# Reshaping a nanobody against a flavin reductase

Our starting design was a nanobody whose CDR2 loop lay against a helix of its target, a flavin reductase from Actinoplanes, or possibly one domain of it.

Target sequence: MDGGHRPKRPEWDCAACGRDWPCDPAREELAADTGGGTTLAVLMWTYLEDFALDAGPGPFAGAFDRFIAWTRGGTRGQ

Starting nanobody: DVQLVESGGGLVQPGGSLRLSCAASESYISGYAMAWYRQGPGEQRELVAVINTLGGTWYADSVKGRFTISRDNAKNMVYLLMSNLRPEDTAVYYCNRVRGSPWGQGTQVTVSS

Here is the predicted structure of the unmutated complex.
């Protein structure tokens, strides 16, 4: 059970810290594991699709910010 | 030590199918996103498919709808089912974590009429 900061389905709270996954530690680990960039974005898109299946039908206005937006801005400065 | 062993490659006609397998030590696959890459002659290794820790997948546009990545964490296996193969799919195929090292020997896929 390595990783620690993993999503607990179907709620998608972090199993380690209880915050919304991906929490800040999970984001850091995912960026490090992928090297960031397009590869990180691809991986996070796969998790967004899994989240959408658990959350059911409907628009997810906050889901893009939660899962995807940080992959473009969080690893690159100005 | 990490030992990645890819298998299941071979010579196949256009339109054919192959199933590639990837075995590794328990600690290398379980808990990590895994991927298949391929490298054609004189080309850079390119990402073909990804499977995350929950079973979610991504495919490069060139293989979408034809290839299926899957995993069996209990057996520490990752698979790539390739259908409707084309000559352009000819390459050595490698399995690894998304940003993993070292690499296995790969398995050769040759699609030729």
């Amino acid at each position: 059970m390595d990783g620690g900061h993993r999503p607990k389905r179907p709620e998608w709270d972090c199993a380690a810290c209880g915050r919304d996954w991906p929490c800040d530690p999970a984001r850091e680990e995912l960026a490090a594991d992928t090297g960031g960039g397009t590869t990180l974005a691809v991986l996070m898109w796969t998790y967004l699709e899994d989240f959408a299946l658990d959350a059911g039908p409907g628009p997810f206005a906050g889901a893009f910010d939660r899962f995807i937006a940080w992959t473009r801005g969080g690893t690159r400065g100005q | 030590d990490v030992q990645l062993v890819e298998s299941g490659g071979g010579l196949v006609q256009p339109g054919g199918s192959l199933r590639l397998s990837c075995a590794a030590s328990e600690s290398y696959i379980s808990g990590y996103a895994m991927a298949w890459y391929r490298q054609g002659p004189g080309e850079q290794r390119e990402l073909v498919a990804v499977i995350n820790t929950l079973g979610g997948t991504w495919y490069a546009d060139s293989v979408k709808g034809r290839f299926t990545i899957s995993r069996d964490n209990a057996k520490n296996m990752v698979y790539l089912l390739m259908s409707n193969l084309r000559p352009e799919d000819t390459a050595v195929y490698y399995c690894n974590r998304v940003r993993g090292s070292p690499w296995g020997q790969g398995t050769q896929v040759t699609v030729s009429s």

Numbering is sequential along each chain and follows no antibody scheme. The binder's CDR2 met target residues from Val42 to Asp50 and reached across to Arg9 and Trp12. Its CDR1 rested on target Leu43, and its CDR3 on Thr39 and the stretch around Asp33.

Every structure here was predicted, and every verdict on binding was computed from those structures rather than measured. A script chose the mutations, applying them at each step to the best design so far, the incumbent.

## Step 1: N52F, W58R, R99T

Binder Asn52 hydrogen-bonded to target Thr46 and Asp50, Trp58 rested on Val42, and Arg99 lay along residues 32 to 35. It was through N52F, W58R and R99T that we first modified the binder, and its predicted affinity fell steeply. No reliable pose emerged. Phenylalanine cannot make asparagine's side-chain hydrogen bonds, which may have contributed.

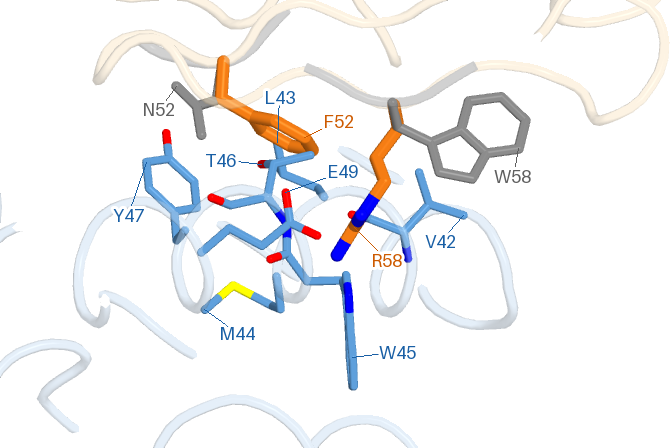
N52F and W58R overlaid on the earlier pose near target Val42 and Thr46, with old side chains gray, new ones orange and target residues blue. These views use one predicted model apiece and draw its polar contacts as dashes; a bond that most other predictions lack is treated as absent in the text.

## Step 2: N52L, T53D, L54G

Beside the binder's Asn52, Thr53 hydrogen-bonded to target Tyr47, and Leu54 nestled against Arg9, Trp12 and Tyr47. Together, N52L, T53D and L54G were likely a major setback. The binder found no convincing position, perhaps because it had surrendered both polar bonds and nonpolar packing.

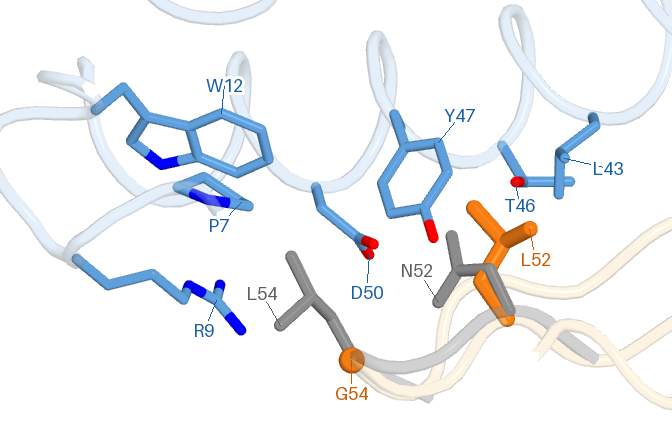
N52L and L54G overlaid on the earlier pose near target Trp12, Tyr47 and Asp50.

## Step 3: G56N, W58K, R99H

Binder Gly56 grazed target Thr46 and Asp50, while Trp58 covered Val42 and Arg99 bonded to the Ala32 backbone. The G56N, W58K, R99H variant looked, in prediction, like a far worse binder than the incumbent. Its placement was uncertain; lysine may be a poor substitute for a broad ring over valine.

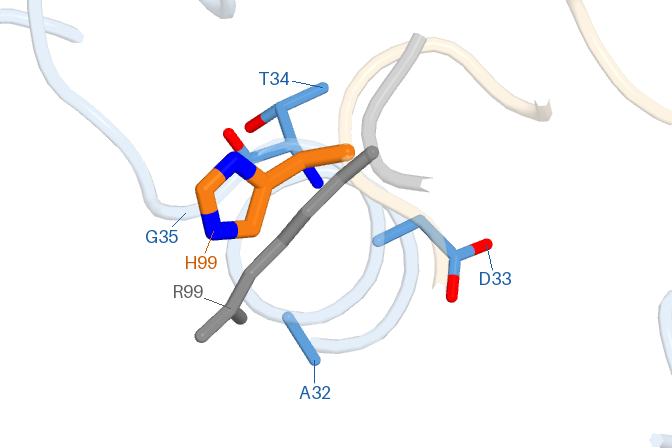
R99H beside target Ala32, Asp33, Thr34 and Gly35.

## Step 4: N52F, L54H, T57K

Binder Asn52 and Leu54 both packed against target Tyr47, whereas Thr57 only brushed Thr46 and Glu49. With N52F, L54H and T57K, modelled affinity dropped sharply. There was no trustworthy complex to inspect, though losing Asn52's hydrogen bonds was again a suspect.

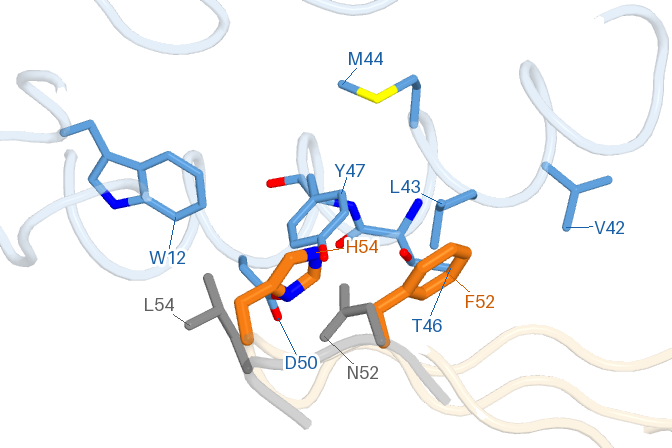
N52F and L54H overlaid on the earlier pose near target Trp12, Thr46 and Tyr47.

## Step 5: T53V, L54K, G56Y, T57V

Binder Thr53 and Leu54 held target Tyr47, with Gly56 and Thr57 skimming Thr46. The combination of T53V, L54K, G56Y and T57V was predicted to be a large setback. The pose was unresolved. Lysine at 54 would bring positive charge toward target Arg9, one possible cost among several.

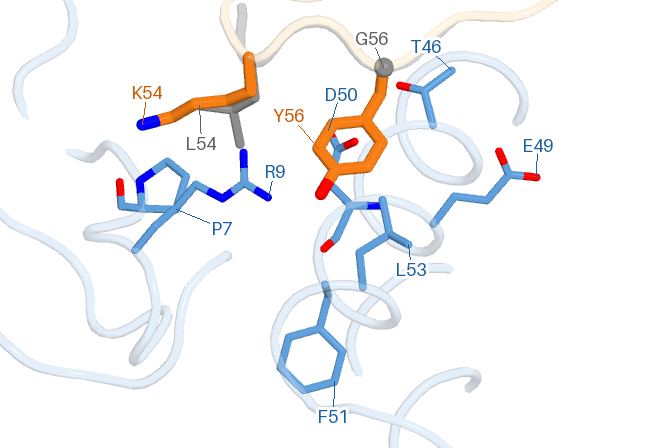
L54K and G56Y overlaid on the earlier pose near target Arg9, Glu49 and Asp50.

## Step 6: N52F, T53I, V98G

Binder Asn52 and Thr53 bonded to the target's helix, and Val98 leaned on its Thr39. The N52F, T53I, V98G variant looked far weaker than the incumbent in the modelling. It had no dependable pose, so we could not separate the changes at the helix from the loss of valine's packing.

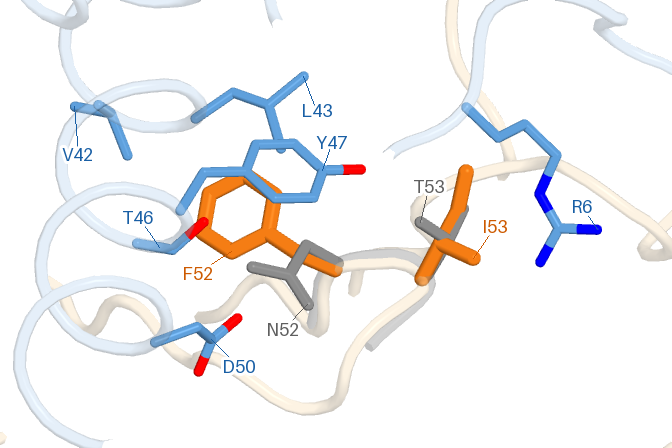
N52F and T53I overlaid on the earlier pose near target Arg6, Tyr47 and Asp50.

## Step 7: N52F, T53Y, W58D

Binder Asn52, Thr53 and Trp58 spanned the target helix from Val42 to Asp50. Through N52F, T53Y and W58D, expected affinity fell a long way. No arrangement was convincing. Two adjacent rings might crowd the helix, and aspartate offers little to a nonpolar valine.

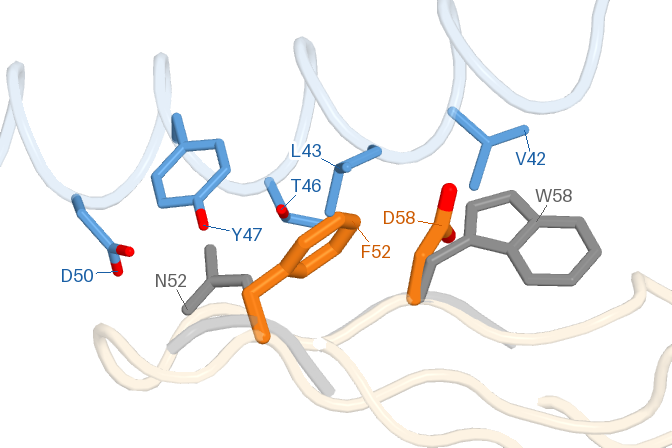
N52F and W58D overlaid on the earlier pose near target Val42, Thr46 and Asp50.

## Step 8: T53I, L54Y, G56N

Binder Thr53 bonded to target Tyr47, Leu54 touched Arg9, Trp12 and Tyr47, and Gly56 hardly reached the surface. T53I, L54Y and G56N were likely an improvement, and this variant became the incumbent.

Ile53 kept the backbone hydrogen bond to Tyr47 and packed against it. Tyr54 retained leucine's partners, added Pro7 and Asp50, and hydrogen-bonded to Pro7's backbone. Asn56 bonded to Glu49 and the Thr46 backbone. Binder Arg99 lost touch with Gly35, but the broader CDR2 contact plausibly outweighed that. Notice that T53I and G56N had each appeared in a losing variant: a group's result says little about any one member.

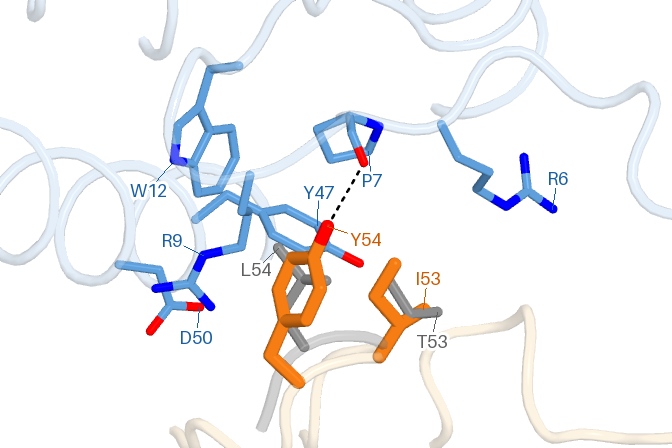
L54Y and T53I among target Pro7, Arg9, Trp12 and Tyr47.

## Step 9: Y32H, Y54I, R99Q

Binder Tyr32 grazed target Arg6, Glu29 and Asp33, Tyr54 stretched from Pro7 to Asp50, and Arg99 rested on Asp33. The Y32H, Y54I, R99Q variant looked like a worse binder than the incumbent, by prediction.

His32 made no stable contact, and Ile54 lost Pro7 altogether, while binder Asn52 stopped packing on Thr46. Gains elsewhere, including a backbone bond from Gln99 to Asp33, apparently did not compensate.

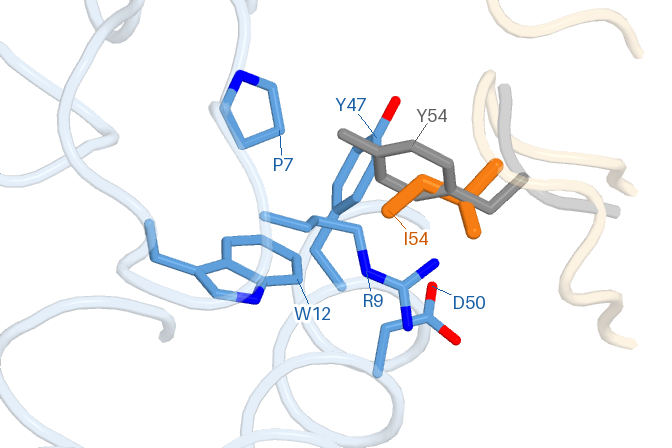
Y54I among target Pro7, Arg9, Trp12 and Tyr47.

## Step 10: N52E, T57K, G100N

Binder Asn52 still bonded to target Thr46 and Asp50, Thr57 skimmed Thr46, and Gly100 paired backbone to backbone with Asp33. After N52E, T57K and G100N, computed affinity plunged. No credible pose remained. Glutamate at 52 would place a negative charge beside Asp50, a plausible source of repulsion.

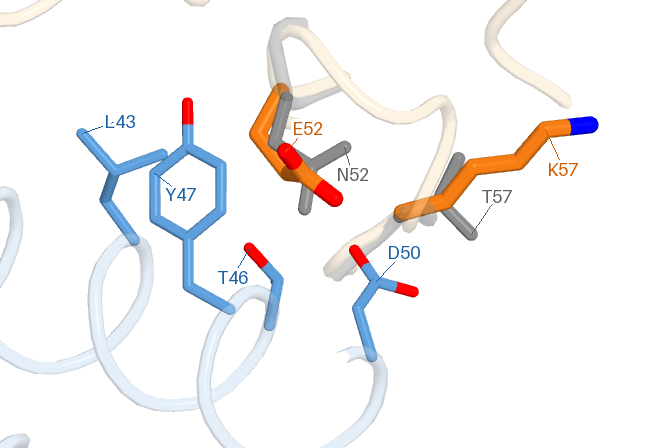
N52E and T57K overlaid on the earlier pose near target Thr46, Tyr47 and Asp50.

## Step 11: Y28R, N52Q, Y54E

Binder Tyr28 had no lasting contact, while Asn52 and Tyr54 shared target Tyr47 and Asp50. Y28R, N52Q and Y54E were likely a severe setback. The complex was poorly defined. Glutamine's extra length may misplace the amide, and glutamate would replace a ring with charge near Asp50.

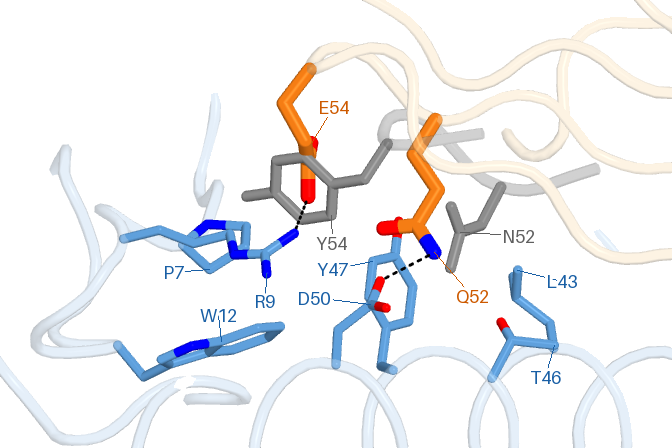
N52Q and Y54E near target Arg9, Thr46, Tyr47 and Asp50.

## Step 12: Y32R, Y54N, R99H

Binder Tyr32 lay lightly against target Arg6, Tyr54 covered the patch around Trp12, and Arg99 touched Asp33. The Y32R, Y54N, R99H variant was modelled as a weaker binder than the incumbent.

His99 kept the Asp33 contact, but Arg32 sat near the like-charged Arg6. Asn54 hydrogen-bonded to Asp50 while giving up Pro7, Trp12 and Tyr47. Repulsion and lost packing could both have mattered.

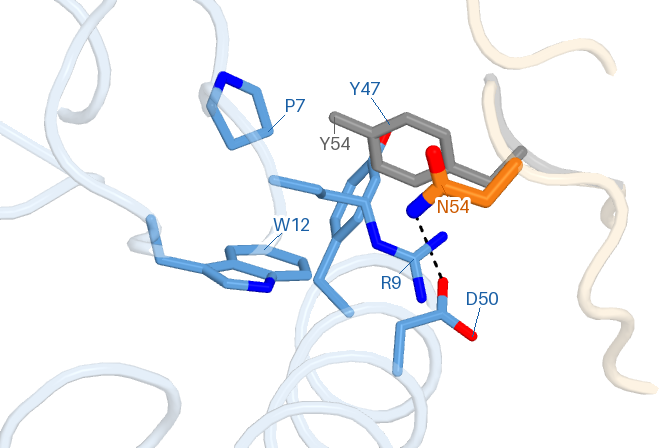
Y54N near target Arg9, Trp12, Tyr47 and Asp50.

## Step 13: A33S, Y54G, N56Y

Binder Ala33 sat on target Leu43, Tyr54 packed around Trp12 and Tyr47, and Asn56 bonded to Thr46 and Glu49. With A33S, Y54G and N56Y, predicted affinity fell heavily. The binder could not be placed reliably, perhaps because glycine left the tyrosine's site empty and the Asn56 amide was gone.

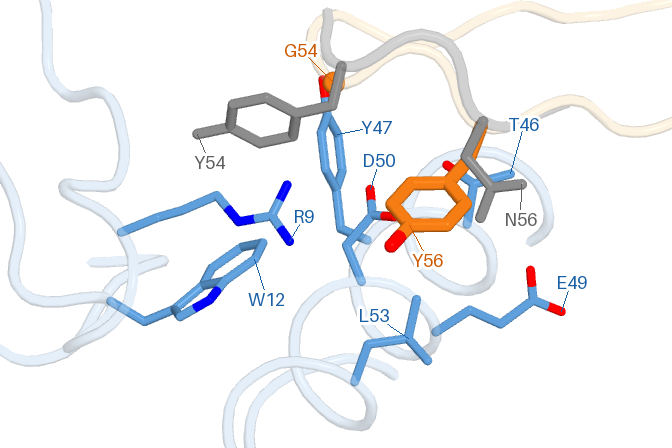
Y54G and N56Y overlaid on the earlier pose near target Trp12, Thr46 and Glu49.

## Step 14: G31W, Y32R, N56I, T57V

Binder Gly31 bonded through its backbone to target Arg6, which Tyr32 grazed; Asn56 bonded to Thr46 and Glu49, with Thr57 at the fringe. G31W, Y32R, N56I and T57V were likely a large step backward. The pose was doubtful. Isoleucine cannot replace an amide's hydrogen bonds, and tryptophan may have been too bulky at 31.

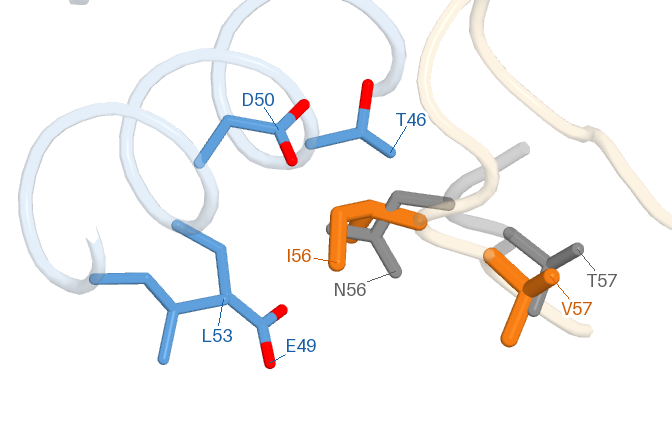
N56I and T57V near target Thr46, Glu49 and Asp50.

## Step 15: S27T, G31A, V50I, I53M

Binder Ser27 made no regular contact, Gly31 bonded to target Arg6, Val50 brushed Val42 and Leu43, and Ile53 held Tyr47. The S27T, G31A, V50I, I53M variant looked, in prediction, like a far better binder than the incumbent, and it took over.

Met53 preserved the Tyr47 contacts and extended to Arg6 and Pro7. Ala31 packed against Arg6 in place of glycine's hydrogen bond. Thr27 stayed out of contact, and Ile50 touched only lightly. Added packing on the target's N-terminal loop is a reasonable explanation, although no mutation was tested alone.

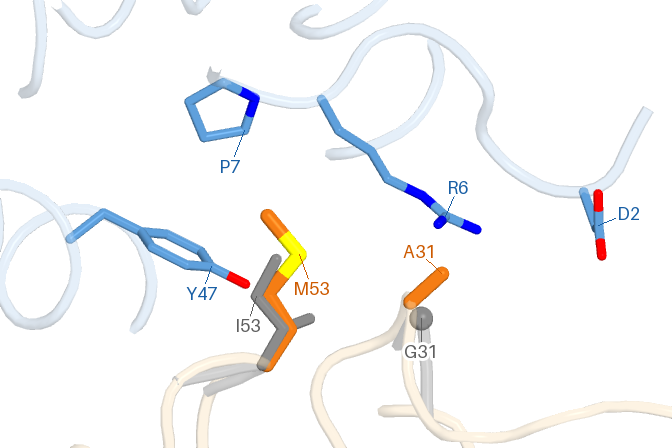
I53M and G31A near target Asp2, Arg6, Pro7 and Tyr47.

## Step 16: I50M, Y54Q, R99V, G100Q

Binder Ile50 skimmed target Thr39, Val42 and Leu43, Tyr54 kept its broad packing, and Arg99 and Gly100 both paired with Asp33's backbone. Through I50M, Y54Q, R99V and G100Q, expected affinity dropped steeply. No pose was secure, possibly because the CDR2 and CDR3 footholds were disturbed together.

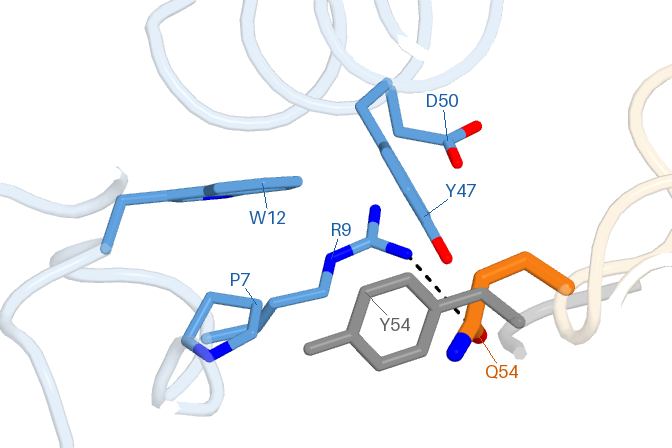
Y54Q near target Pro7, Arg9, Trp12 and Tyr47.

## Step 17: N52F, W58D, V98I, R99N

Binder Asn52 and Trp58 held the target's helix, while Val98 and Arg99 leaned on its Thr34. N52F, W58D, V98I and R99N were likely another major setback. As with every replacement of Asn52 or Trp58 so far, the predicted placement was unreliable, suggesting that their helix contacts mattered.

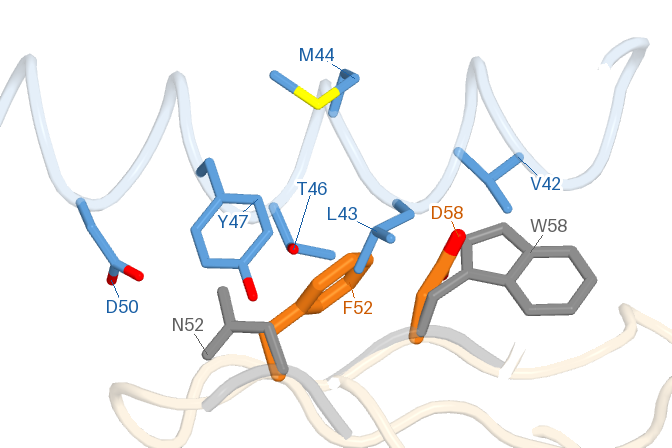
N52F and W58D overlaid on the earlier pose near target Val42, Thr46 and Asp50.

## Step 18: A31G, Y32M, Y54Q

Binder Ala31 packed against target Arg6, Tyr32 now bonded to Asp2's backbone, and Tyr54 lay between Pro7 and Asp50. The A31G, Y32M, Y54Q variant was predicted to bind far worse than the incumbent.

Gly31 only grazed Arg6, and Met32 had no stable partner. Gln54 hydrogen-bonded to Arg9 but left Pro7 and Trp12. CDR3 also lost contacts with Asp33 and Thr34, so the grip seemed to loosen in several places.

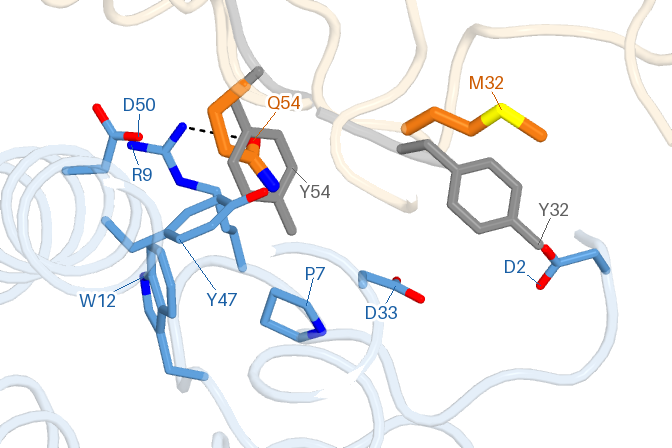
Y54Q and Y32M near target Asp2, Arg9, Trp12 and Tyr47.

## Step 19: Y32F, Y54M, R97L, V98I

Binder Tyr32 bonded to target Asp2, Tyr54 packed from Pro7 to Asp50, Arg97 brushed Asp33, and Val98 touched Thr34. With Y32F, Y54M, R97L and V98I, computed affinity fell sharply.

Phe32, lacking the hydroxyl, lost the Asp2 bond, and Leu97 made no steady contact. Met54 kept every partner except Pro7, while Ile98 added Thr39. Weaker hold on the N-terminal loop may have contributed, but these modest changes do not fully explain so large a fall.

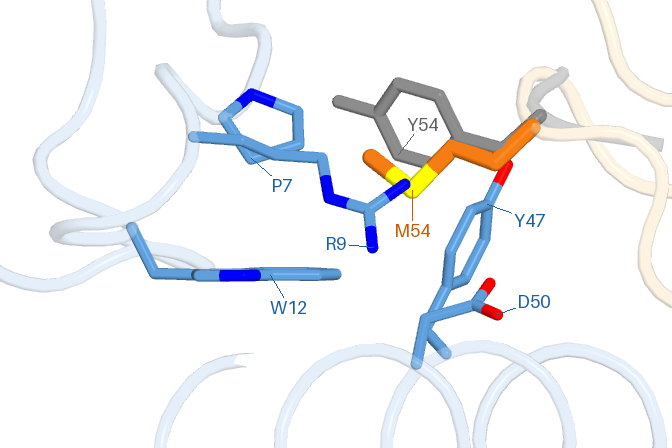
Y54M among target Pro7, Arg9, Trp12 and Tyr47.

## What this target wants

The best design came from step 15. It carried S27T, G31A, V50I, T53M, L54Y and G56N, had a confidently modelled interface, and was predicted to bind far better than the start.

Final nanobody: DVQLVESGGGLVQPGGSLRLSCAASETYISAYAMAWYRQGPGEQRELVAIINMYGNTWYADSVKGRFTISRDNAKNMVYLLMSNLRPEDTAVYYCNRVRGSPWGQGTQVTVSS

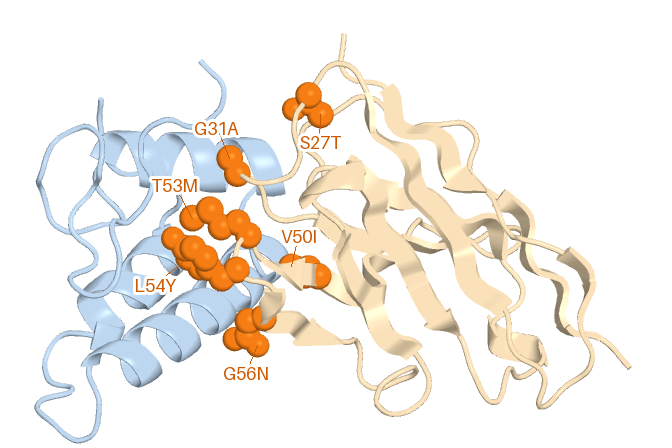
The final complex, with the target pale blue, the binder pale orange and side chains that differ from the start as orange spheres.

The predictions favored a CDR2 that joined the target's helix to its N-terminal loop. That meant short amides at binder positions 52 and 56, bonding to target Thr46, Glu49 and Asp50; a long, nonpolar methionine at 53, reaching Arg6, Pro7 and Tyr47; and tyrosine at 54, whose ring covered Pro7, Arg9, Trp12, Tyr47 and Asp50.

Around this core, they favored binder Trp58 on Val42, small alanines at 31 and 33 on Arg6 and Leu43, and a Tyr32 able to bond to Asp2. Framework Leu47 rested on target Thr39, while CDR3 positions 98 to 100 packed on Thr34 and paired with Asp33's backbone.

They disfavored variants that replaced Asn52, gave up the tyrosine at 54, put a charge at 58, or brought like charges toward target Arg6 or Asp50. Because mutations always came in groups, each preference remains an inference, and real binding remains untested.